Engineer: The target is an antibiotic biosynthesis monooxygenase family protein from Bradyrhizobium: MKQLYSPMTGPSAGVSIARRSAIGMLGATIAMAKVSSLDEAYSQPLTPNGAEMINQKSTSEKTLSEITGAGGLLVVAQWKAREGQAEAVTAILRRFLPQAQSEPGVKMFLISRGKDDPGQFLFYELFADEAAFAAHQGSTHFKTLIAEQALPLLSTRERAQYTLL

The starting design is a 71-residue minibinder: SPISMTREEKIELAILINMIHREYDRLEEAGELSPEEKKEYEDELQRLYYILINAPNEDGGDDSEILSLFS

Predicted starting complex, target first:
């Protein structure tokens, strides 16, 4: 008999709910079996992934010319936090922002909350180039604060990239 | 020692993460989730994002391209 649906199981097993729903509904590939094995390997809560600290001080005296000189990669992102999660996301982003702003390849990094909707966030991120953006996404603060903590709390996330003129 | 993933396996994991987000959205809009069930979805997503980001890339890539699949 073919299973055309996966009813929700009880709430006490968070891992099993998501896995069973996704696999049963879509006939997912081997990635799910690999994730189960990786879950055992990665259940430890720590990895001090030491991104090299940049000891160069950020200065507030950079001119607009210096910021925009030699072009750059602009990333504009918009987030919507899930109902009830706006303050949790804000707290995460307040810890994240100074670390992102200290990255050597970040020319400008701004995060704003919606004036009329505190669950909306706008990101204005100017990187020196594609490699700087890749380094940003590989940083320990991105992995722990953005990927692991913030992204699960979002209902929508949109991103667009532009080449700075 | 961490278990590595191929590019295709990371793409499959990213697709799974997006499917879980969509199912969570559907149930939340229908009013069918208790606070405990919401936390279970969020905890599972947190774990899957952790695996995606921390698993070494067998094929010698970085995670920036995989992360572009989330929206």
């Amino acid at each position: 008999m073919k299973q055309l649906y996966s009813p929700m199981t009880g709430p006490s097993a968070g891992v099993s709910i998501a896995r069973r729903s996704a696999i049963g509904m879509l006939g997912a590939t081997i990635a799910m079996a690999k994730v189960s094995s990786l879950d055992e390997a990665y259940s430890q809560p720590l990895t001090p992934n030491g991104a090299e600290m940049i000891n160069q001080k950020s200065t507030s005296e950079k001119t607009l010319s210096e910021i925009t000189g030699a072009g750059g990669l602009l990333v504009v992102a918009q987030w919507k936090a899930r109902e009830g999660q706006a303050e949790a996301v804000t707290a995460i982003l307040r810890r994240f922002l100074p670390q992102a702003q200290s990255e050597p390849g970040v020319k400008m990094f701004l995060i704003s909350r919606g004036k009329d909707d505190p669950g909306q966030f706008l990101f204005y991120e100017l990187f020196a180039d594609e490699a700087a953006f890749a380094a940003h996404q590989g940083s320990t603060h991105f992995k722990t604060l953005i990927a692991e903590q913030a992204l699960p709390l979002l209902s929508t996330r949109e991103r667009a990239q532009y080449t700075l003129l | 020692s961490p278990i590595s993933m191929t590019r295709e396996e990371k793409i499959e994991l990213a697709i799974l993460i997006n499917m879980i987000h969509r199912e969570y959205d559907r149930l939340e809009e229908a009013g069918e989730l208790s606070p405990e069930e919401k936390k279970e979805y969020e905890d599972e997503l947190q774990r899957l994002y952790y695996i995606l980001i921390n698993a070494p890339n067998e094929d010698g890539g970085d995670d920036s391209e995989i992360l572009s699949l989330f929206s």

How does it sit?

Analyst: All structures and outcomes here are predictions, with no measurements behind them. The binder has three helices. On the first, His21, Tyr24, Asp25 and Glu28 surround target Arg82. On the second, Leu45, Tyr49 and Ile53 cover a target patch formed by Lys143, Ala147, Leu151 and Pro152. On the third, Leu67 meets target Gln137 and Phe142.

Engineer: Should I expect Y24E with E28R to leave binding intact, or change it?

Analyst: Change it, for the worse, by prediction. Binder Tyr24 rests against target Arg82, and binder Glu28 forms a salt bridge with it. The variant has no reliable pose, but losing the ring and facing arginine with arginine may both hurt. The start remains the working design.

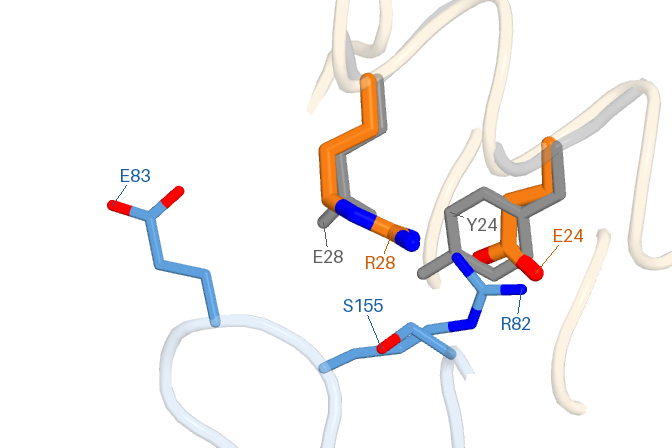
Y24E and E28R on the earlier pose, with old side chains gray, new ones orange, and target Arg82, Glu83 and Ser155 blue. Here and below, any dashes link polar atoms that lie close in one sampled model; a bond that most other predictions lack is treated as absent in the text.

Engineer: Does binding get worse or better with P2L and E42I?

Analyst: Better, the predictions say, so both are kept. Binder position 42 gives up a hydrogen bond to target Gln85 but stays against target Leu153, which plausibly suits nonpolar isoleucine. Binder position 2 makes little contact either way. The pose shifts, bringing binder His21 and Gln46 onto target Pro152 and breaking binder Glu28's salt bridge.

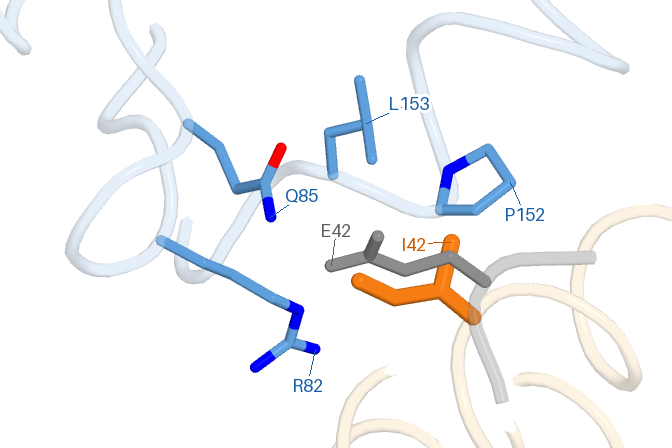
E42I with target Arg82, Gln85, Pro152 and Leu153.

Engineer: Tell me whether H21M with S71T binds better or worse than the working design.

Analyst: Far worse, as modelled, so neither stays. Binder His21 hydrogen-bonds to target Arg82, and binder Ser71 to target Arg159. Methionine lacks histidine's polar ring, a possible cause, though the variant cannot be placed reliably.

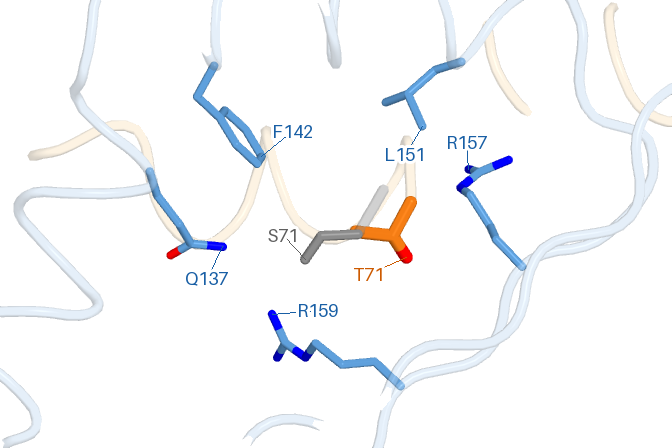
S71T on the earlier pose, near target Arg157 and Arg159.

Engineer: Should I expect I53W with L67H to change binding?

Analyst: Yes, expect it to be much worse, and both are dropped. Binder Ile53 lies against target Lys143 and Ala147, where tryptophan may be too bulky. Histidine may also suit target Phe142 less than leucine does. No dependable pose emerges to check either idea.

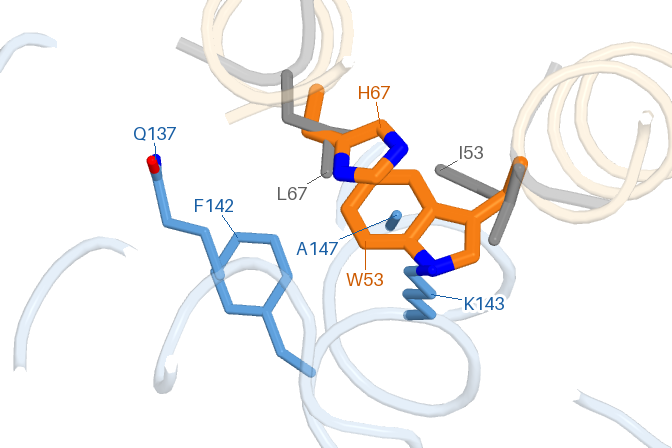
I53W and L67H on the earlier pose, with target Gln137, Phe142, Lys143 and Ala147.

Engineer: Is binding worse or better with E28R and S71D?

Analyst: Far worse, by prediction, so neither is kept. Binder Glu28 sits near the like-charged target Glu83, and binder Ser71 bonds to target Arg159. Both new charges look complementary to those neighbors, so these contacts don't explain the loss, and the new pose is uncertain.

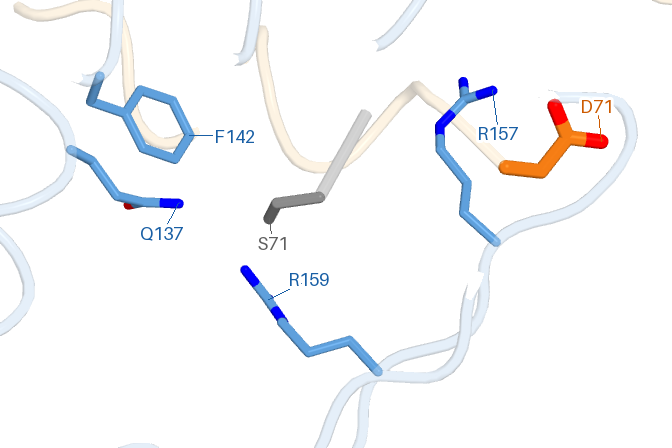
S71D on the earlier pose, near target Arg157 and Arg159.

Engineer: Tell me whether E28R with E37G leaves binding better or worse.

Analyst: Much worse, as computed, with no settled pose, and both are discarded. Binder Glu37 only grazes target Lys2, but glycine may loosen the binder's second helix. E28R has now lost in three pairings, suggesting repulsion from target Arg82, although it is never isolated.

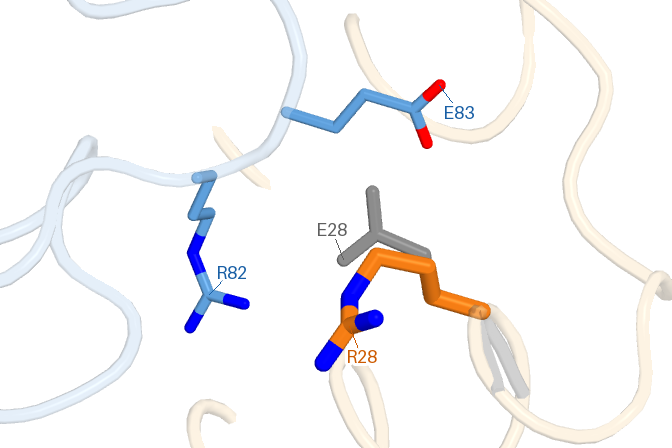
E28R on the earlier pose, with target Arg82 and Glu83.

Engineer: Should E40V with R47S leave binding intact?

Analyst: No, predicted binding falls sharply, and the working design stands. Neither of these second-helix binder residues has a steady target contact at this step, and the variant's placement is unclear. The contacts offer no explanation.

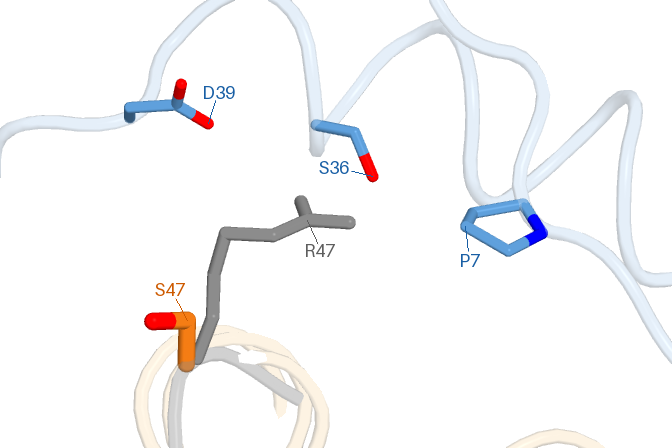
R47S on the earlier pose, with target Pro7, Ser36 and Asp39.

Engineer: Does binding get worse or better with E12G and M19G?

Analyst: Far worse, the predictions say, so both go. Neither binder residue holds the target steadily, and the variant has no trustworthy pose. Glycine makes a backbone flexible, so two of them may destabilize the binder's first helix.

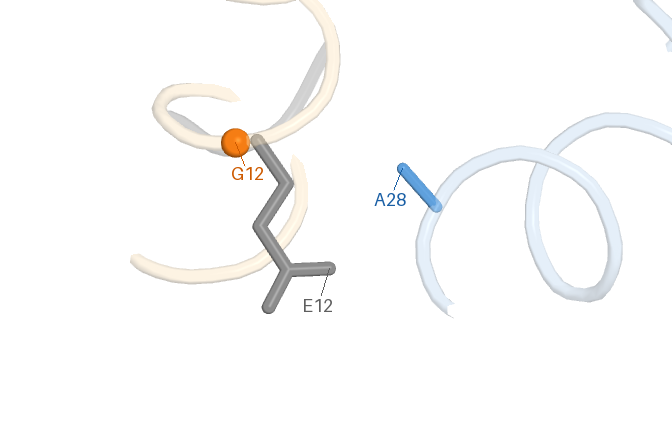
E12G on the earlier pose, near target Ala28.

Engineer: Tell me how R26A with I53V compares with the working design.

Analyst: Far better in predicted binding, and both carry forward. Binder Val53 keeps isoleucine's contacts with target Lys143 and Ala147 and adds a backbone hydrogen bond to that lysine. The smaller side chain may allow a closer approach. Binder position 26 has no steady contact before or after, yet R26A may share the credit. As the pose shifts, binder Ser71 loses its bond to target Arg159.

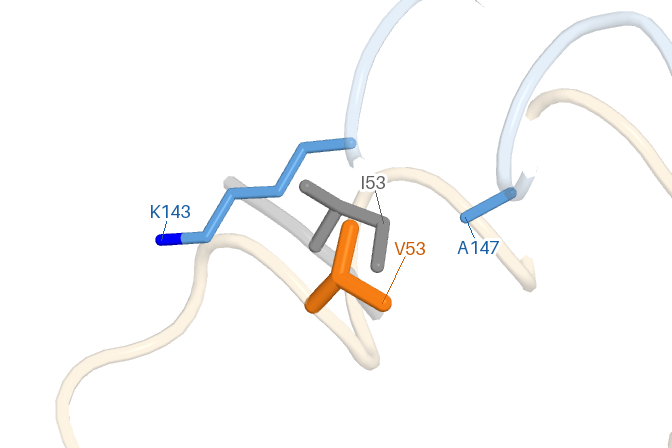
I53V with target Lys143 and Ala147.

Engineer: Should I expect H21M with Y49F to leave binding intact, or change it?

Analyst: Expect a large change for the worse, so neither is kept. Binder His21 bonds to target Arg82, while binder Tyr49 covers target Ala147, Leu151 and Pro152. Phenylalanine keeps the ring, so suspicion falls on H21M again, but the pose is unresolved and the missing hydroxyl could matter too.

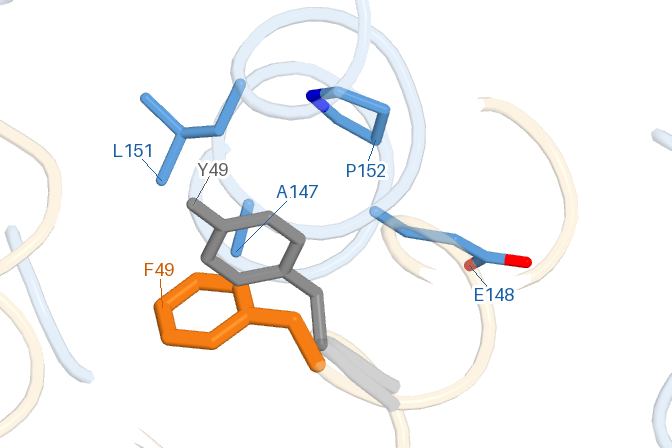
Y49F on the earlier pose, with target Ala147, Glu148, Leu151 and Pro152.

Engineer: Is binding worse or better with L16E and V53N?

Analyst: Much worse, as modelled, and both are dropped. The binder adopts a different pose. Its position 16 goes from brushing target Ile23 and Ala28 to hydrogen-bonding with target Tyr5. Binder Asn53 bonds to the backbone of target Lys143 but leaves target Ala147, whose methyl group probably prefers a nonpolar partner.

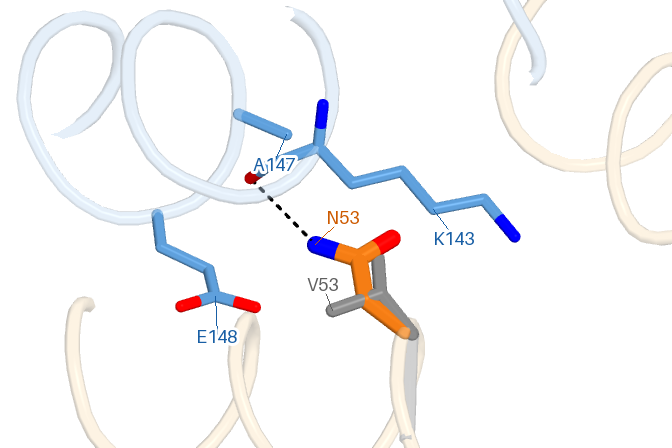
V53N with target Lys143, Ala147 and Glu148, the old binder laid onto the new pose.

Engineer: Tell me whether M19Y with V53D binds better or worse.

Analyst: Far worse, by prediction, so neither stays. Binder Met19 by now rests on target Leu26, a contact tyrosine loses. Binder Asp53 loses target Ala147 and sits near target Glu148, where the negative charges probably repel. Binder Leu67 also slips off target Phe142.

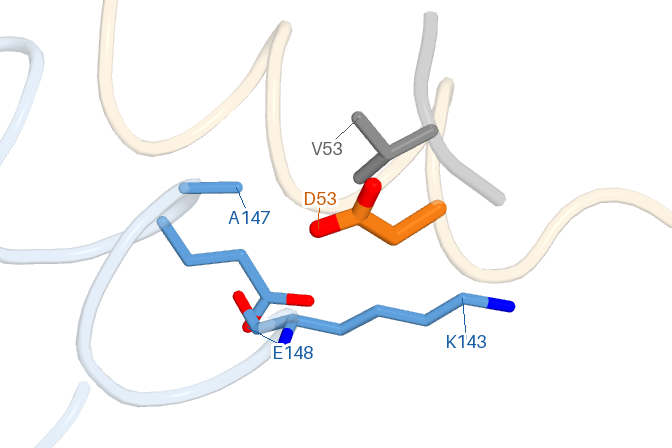
V53D with target Lys143, Ala147 and Glu148.

Engineer: Should I expect L2I with Q46L to change binding?

Analyst: Yes, computed binding is much worse, and both are set aside. Binder Leu2 now lies against target Leu38, which isoleucine fails to hold. Binder Leu46 still meets target Pro152, but the pose shifts, and binder Ile42, Tyr49 and Val53 each lose an interaction. Despite new contacts elsewhere, the second helix may be less well seated.

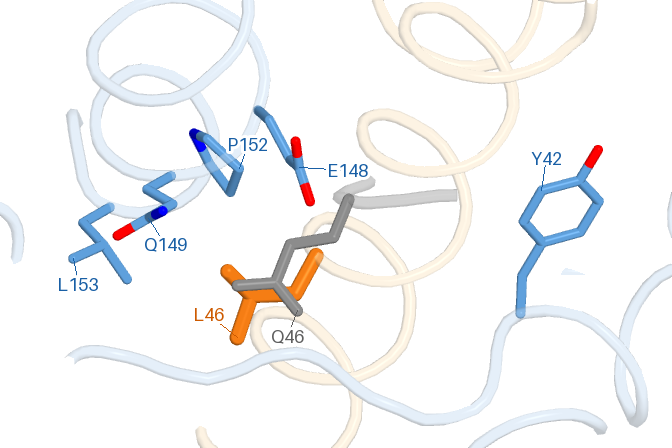
Q46L with target Glu148, Gln149, Pro152 and Leu153.

Engineer: Does binding get worse or better with E12A and E37A?

Analyst: Worse, the predictions say, so the working design is unchanged. Neither glutamate has a steady target partner, whereas binder Ala12 meets target Gly27 and binder Ala37 grazes target Met8. Those added contacts don't explain the decline.

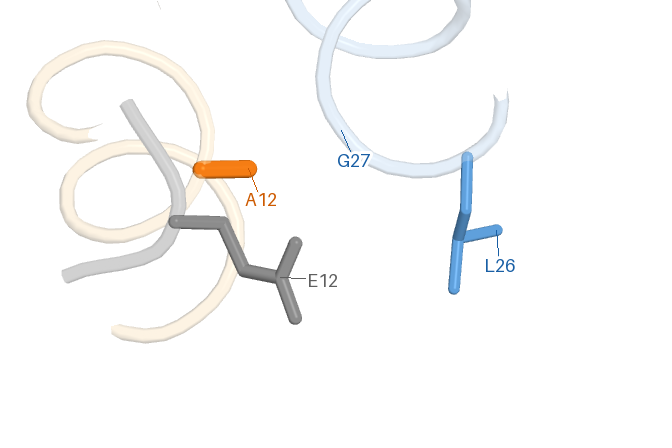
E12A with target Leu26 and Gly27.

Engineer: Tell me whether M19E with D25S binds better or worse than the working design.

Analyst: Better, as modelled, and both are kept. Binder position 19 leaves target Leu26 and only brushes target Ile23 and Gly24, so glutamate may suit a more exposed spot. Binder position 25 trades its salt bridge with target Arg82 for a hydrogen bond. The gain may come from the shifted pose, where binder His21 adds a backbone hydrogen bond to that arginine and binder Glu40 meets target Ile17.

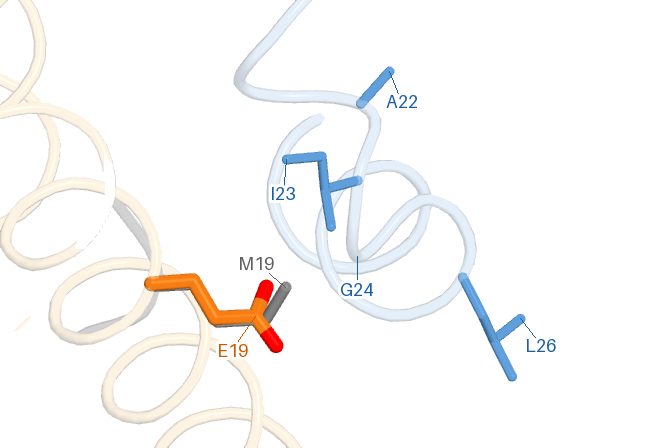
M19E with target Ala22, Ile23, Gly24 and Leu26.

Engineer: Should E28A with D62P leave binding intact?

Analyst: No, expect it to be far worse, and neither is kept. Binder Glu28 has regained its salt bridge with target Arg82, which alanine cannot make. Binder Asp62 hardly reaches target Ala134, but proline could distort the binder's loop. There is no reliable pose to confirm either.

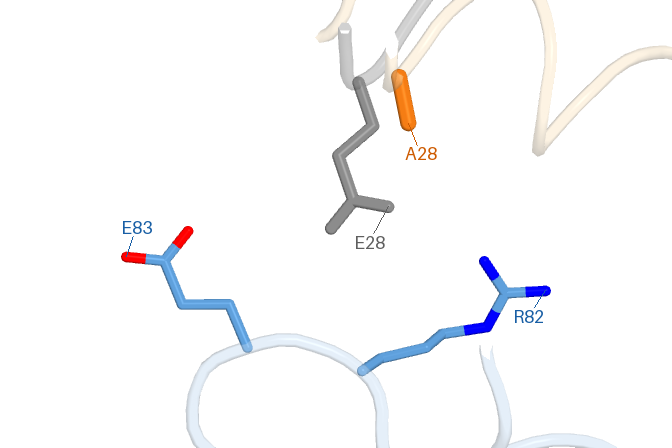
E28A on the earlier pose, with target Arg82 and Glu83.

Engineer: Is binding worse or better with S1M and Q46M?

Analyst: Much worse, as computed, with an uncertain pose, so both go. Binder Ser1 has a backbone hydrogen bond with target Ser37, and binder Gln46 leans on target Pro152. Methionine could in principle do both jobs, so the cause is unclear.

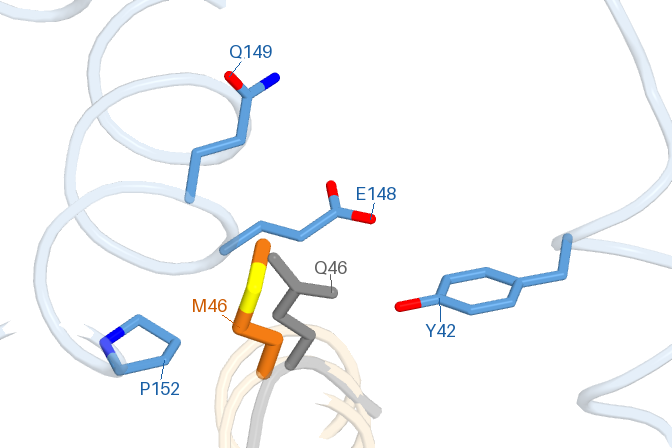
Q46M on the earlier pose, with target Tyr42, Glu148, Gln149 and Pro152.

Engineer: Tell me whether Q46R with Y49L leaves binding better or worse.

Analyst: Worse, by prediction, and neither carries forward. Binder Arg46 keeps target Pro152 and adds target Glu148 and Gln149, while binder Leu49 keeps tyrosine's partners. However, the pose shifts, and binder His21 loses target Pro152 and its backbone bond to target Arg82. Those losses may outweigh the local gains.

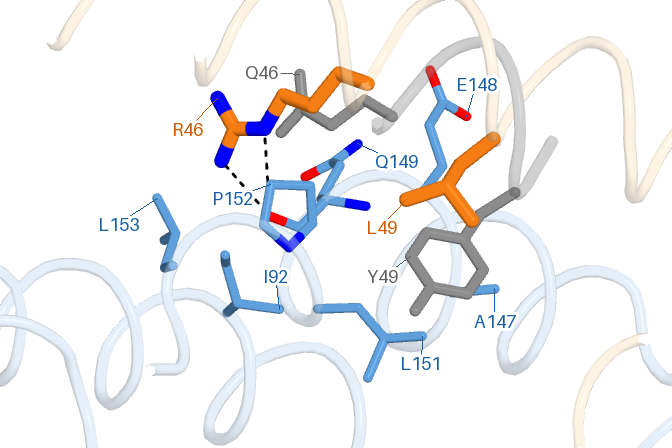
Q46R and Y49L with target Ala147, Glu148, Gln149, Leu151 and Pro152.

Engineer: Which design is best overall?

Analyst: The one carrying P2L, M19E, D25S, R26A, E42I and I53V. It has a confidently modelled interface and is predicted to bind far better than the start: SLISMTREEKIELAILINEIHREYSALEEAGELSPEEKKEYIDELQRLYYILVNAPNEDGGDDSEILSLFS

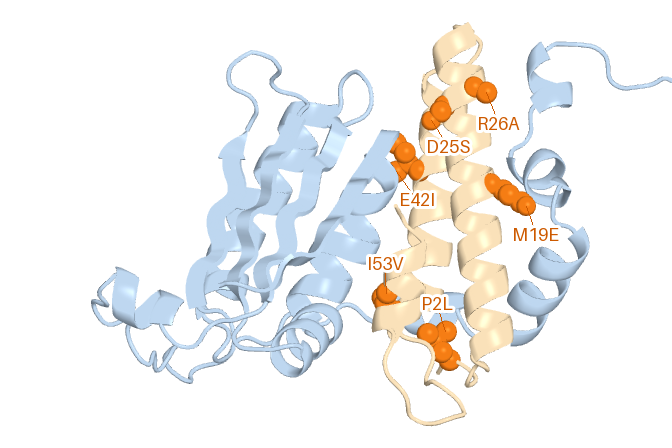
The final complex, with the target pale blue, the binder pale orange and the side chains changed from the start as orange spheres.

Engineer: What does this target want from a binder?

Analyst: The predictions favor a largely nonpolar face on the binder's second helix: Ile42 against target Leu153, Leu45 and Tyr49 around target Pro152, and a compact Val53 against target Lys143 and Ala147. Around target Arg82, they favor hydrogen bonds from binder His21 and Ser25, a ring at position 24 and an acid at 28. At the ends, binder Leu2 covers target Leu38, binder Glu9 pairs with target Lys34, and binder Leu67 meets target Phe142.

In the binder, they disfavor variants with bulky, polar or acidic residues at 53, replacements for His21, Glu28, Gln46 or Tyr49, or glycines in the helices. Every step pairs two mutations, so each single-position preference is an inference. Extra contacts do not always improve predicted binding, so judge a mutation by how the whole binder sits afterwards.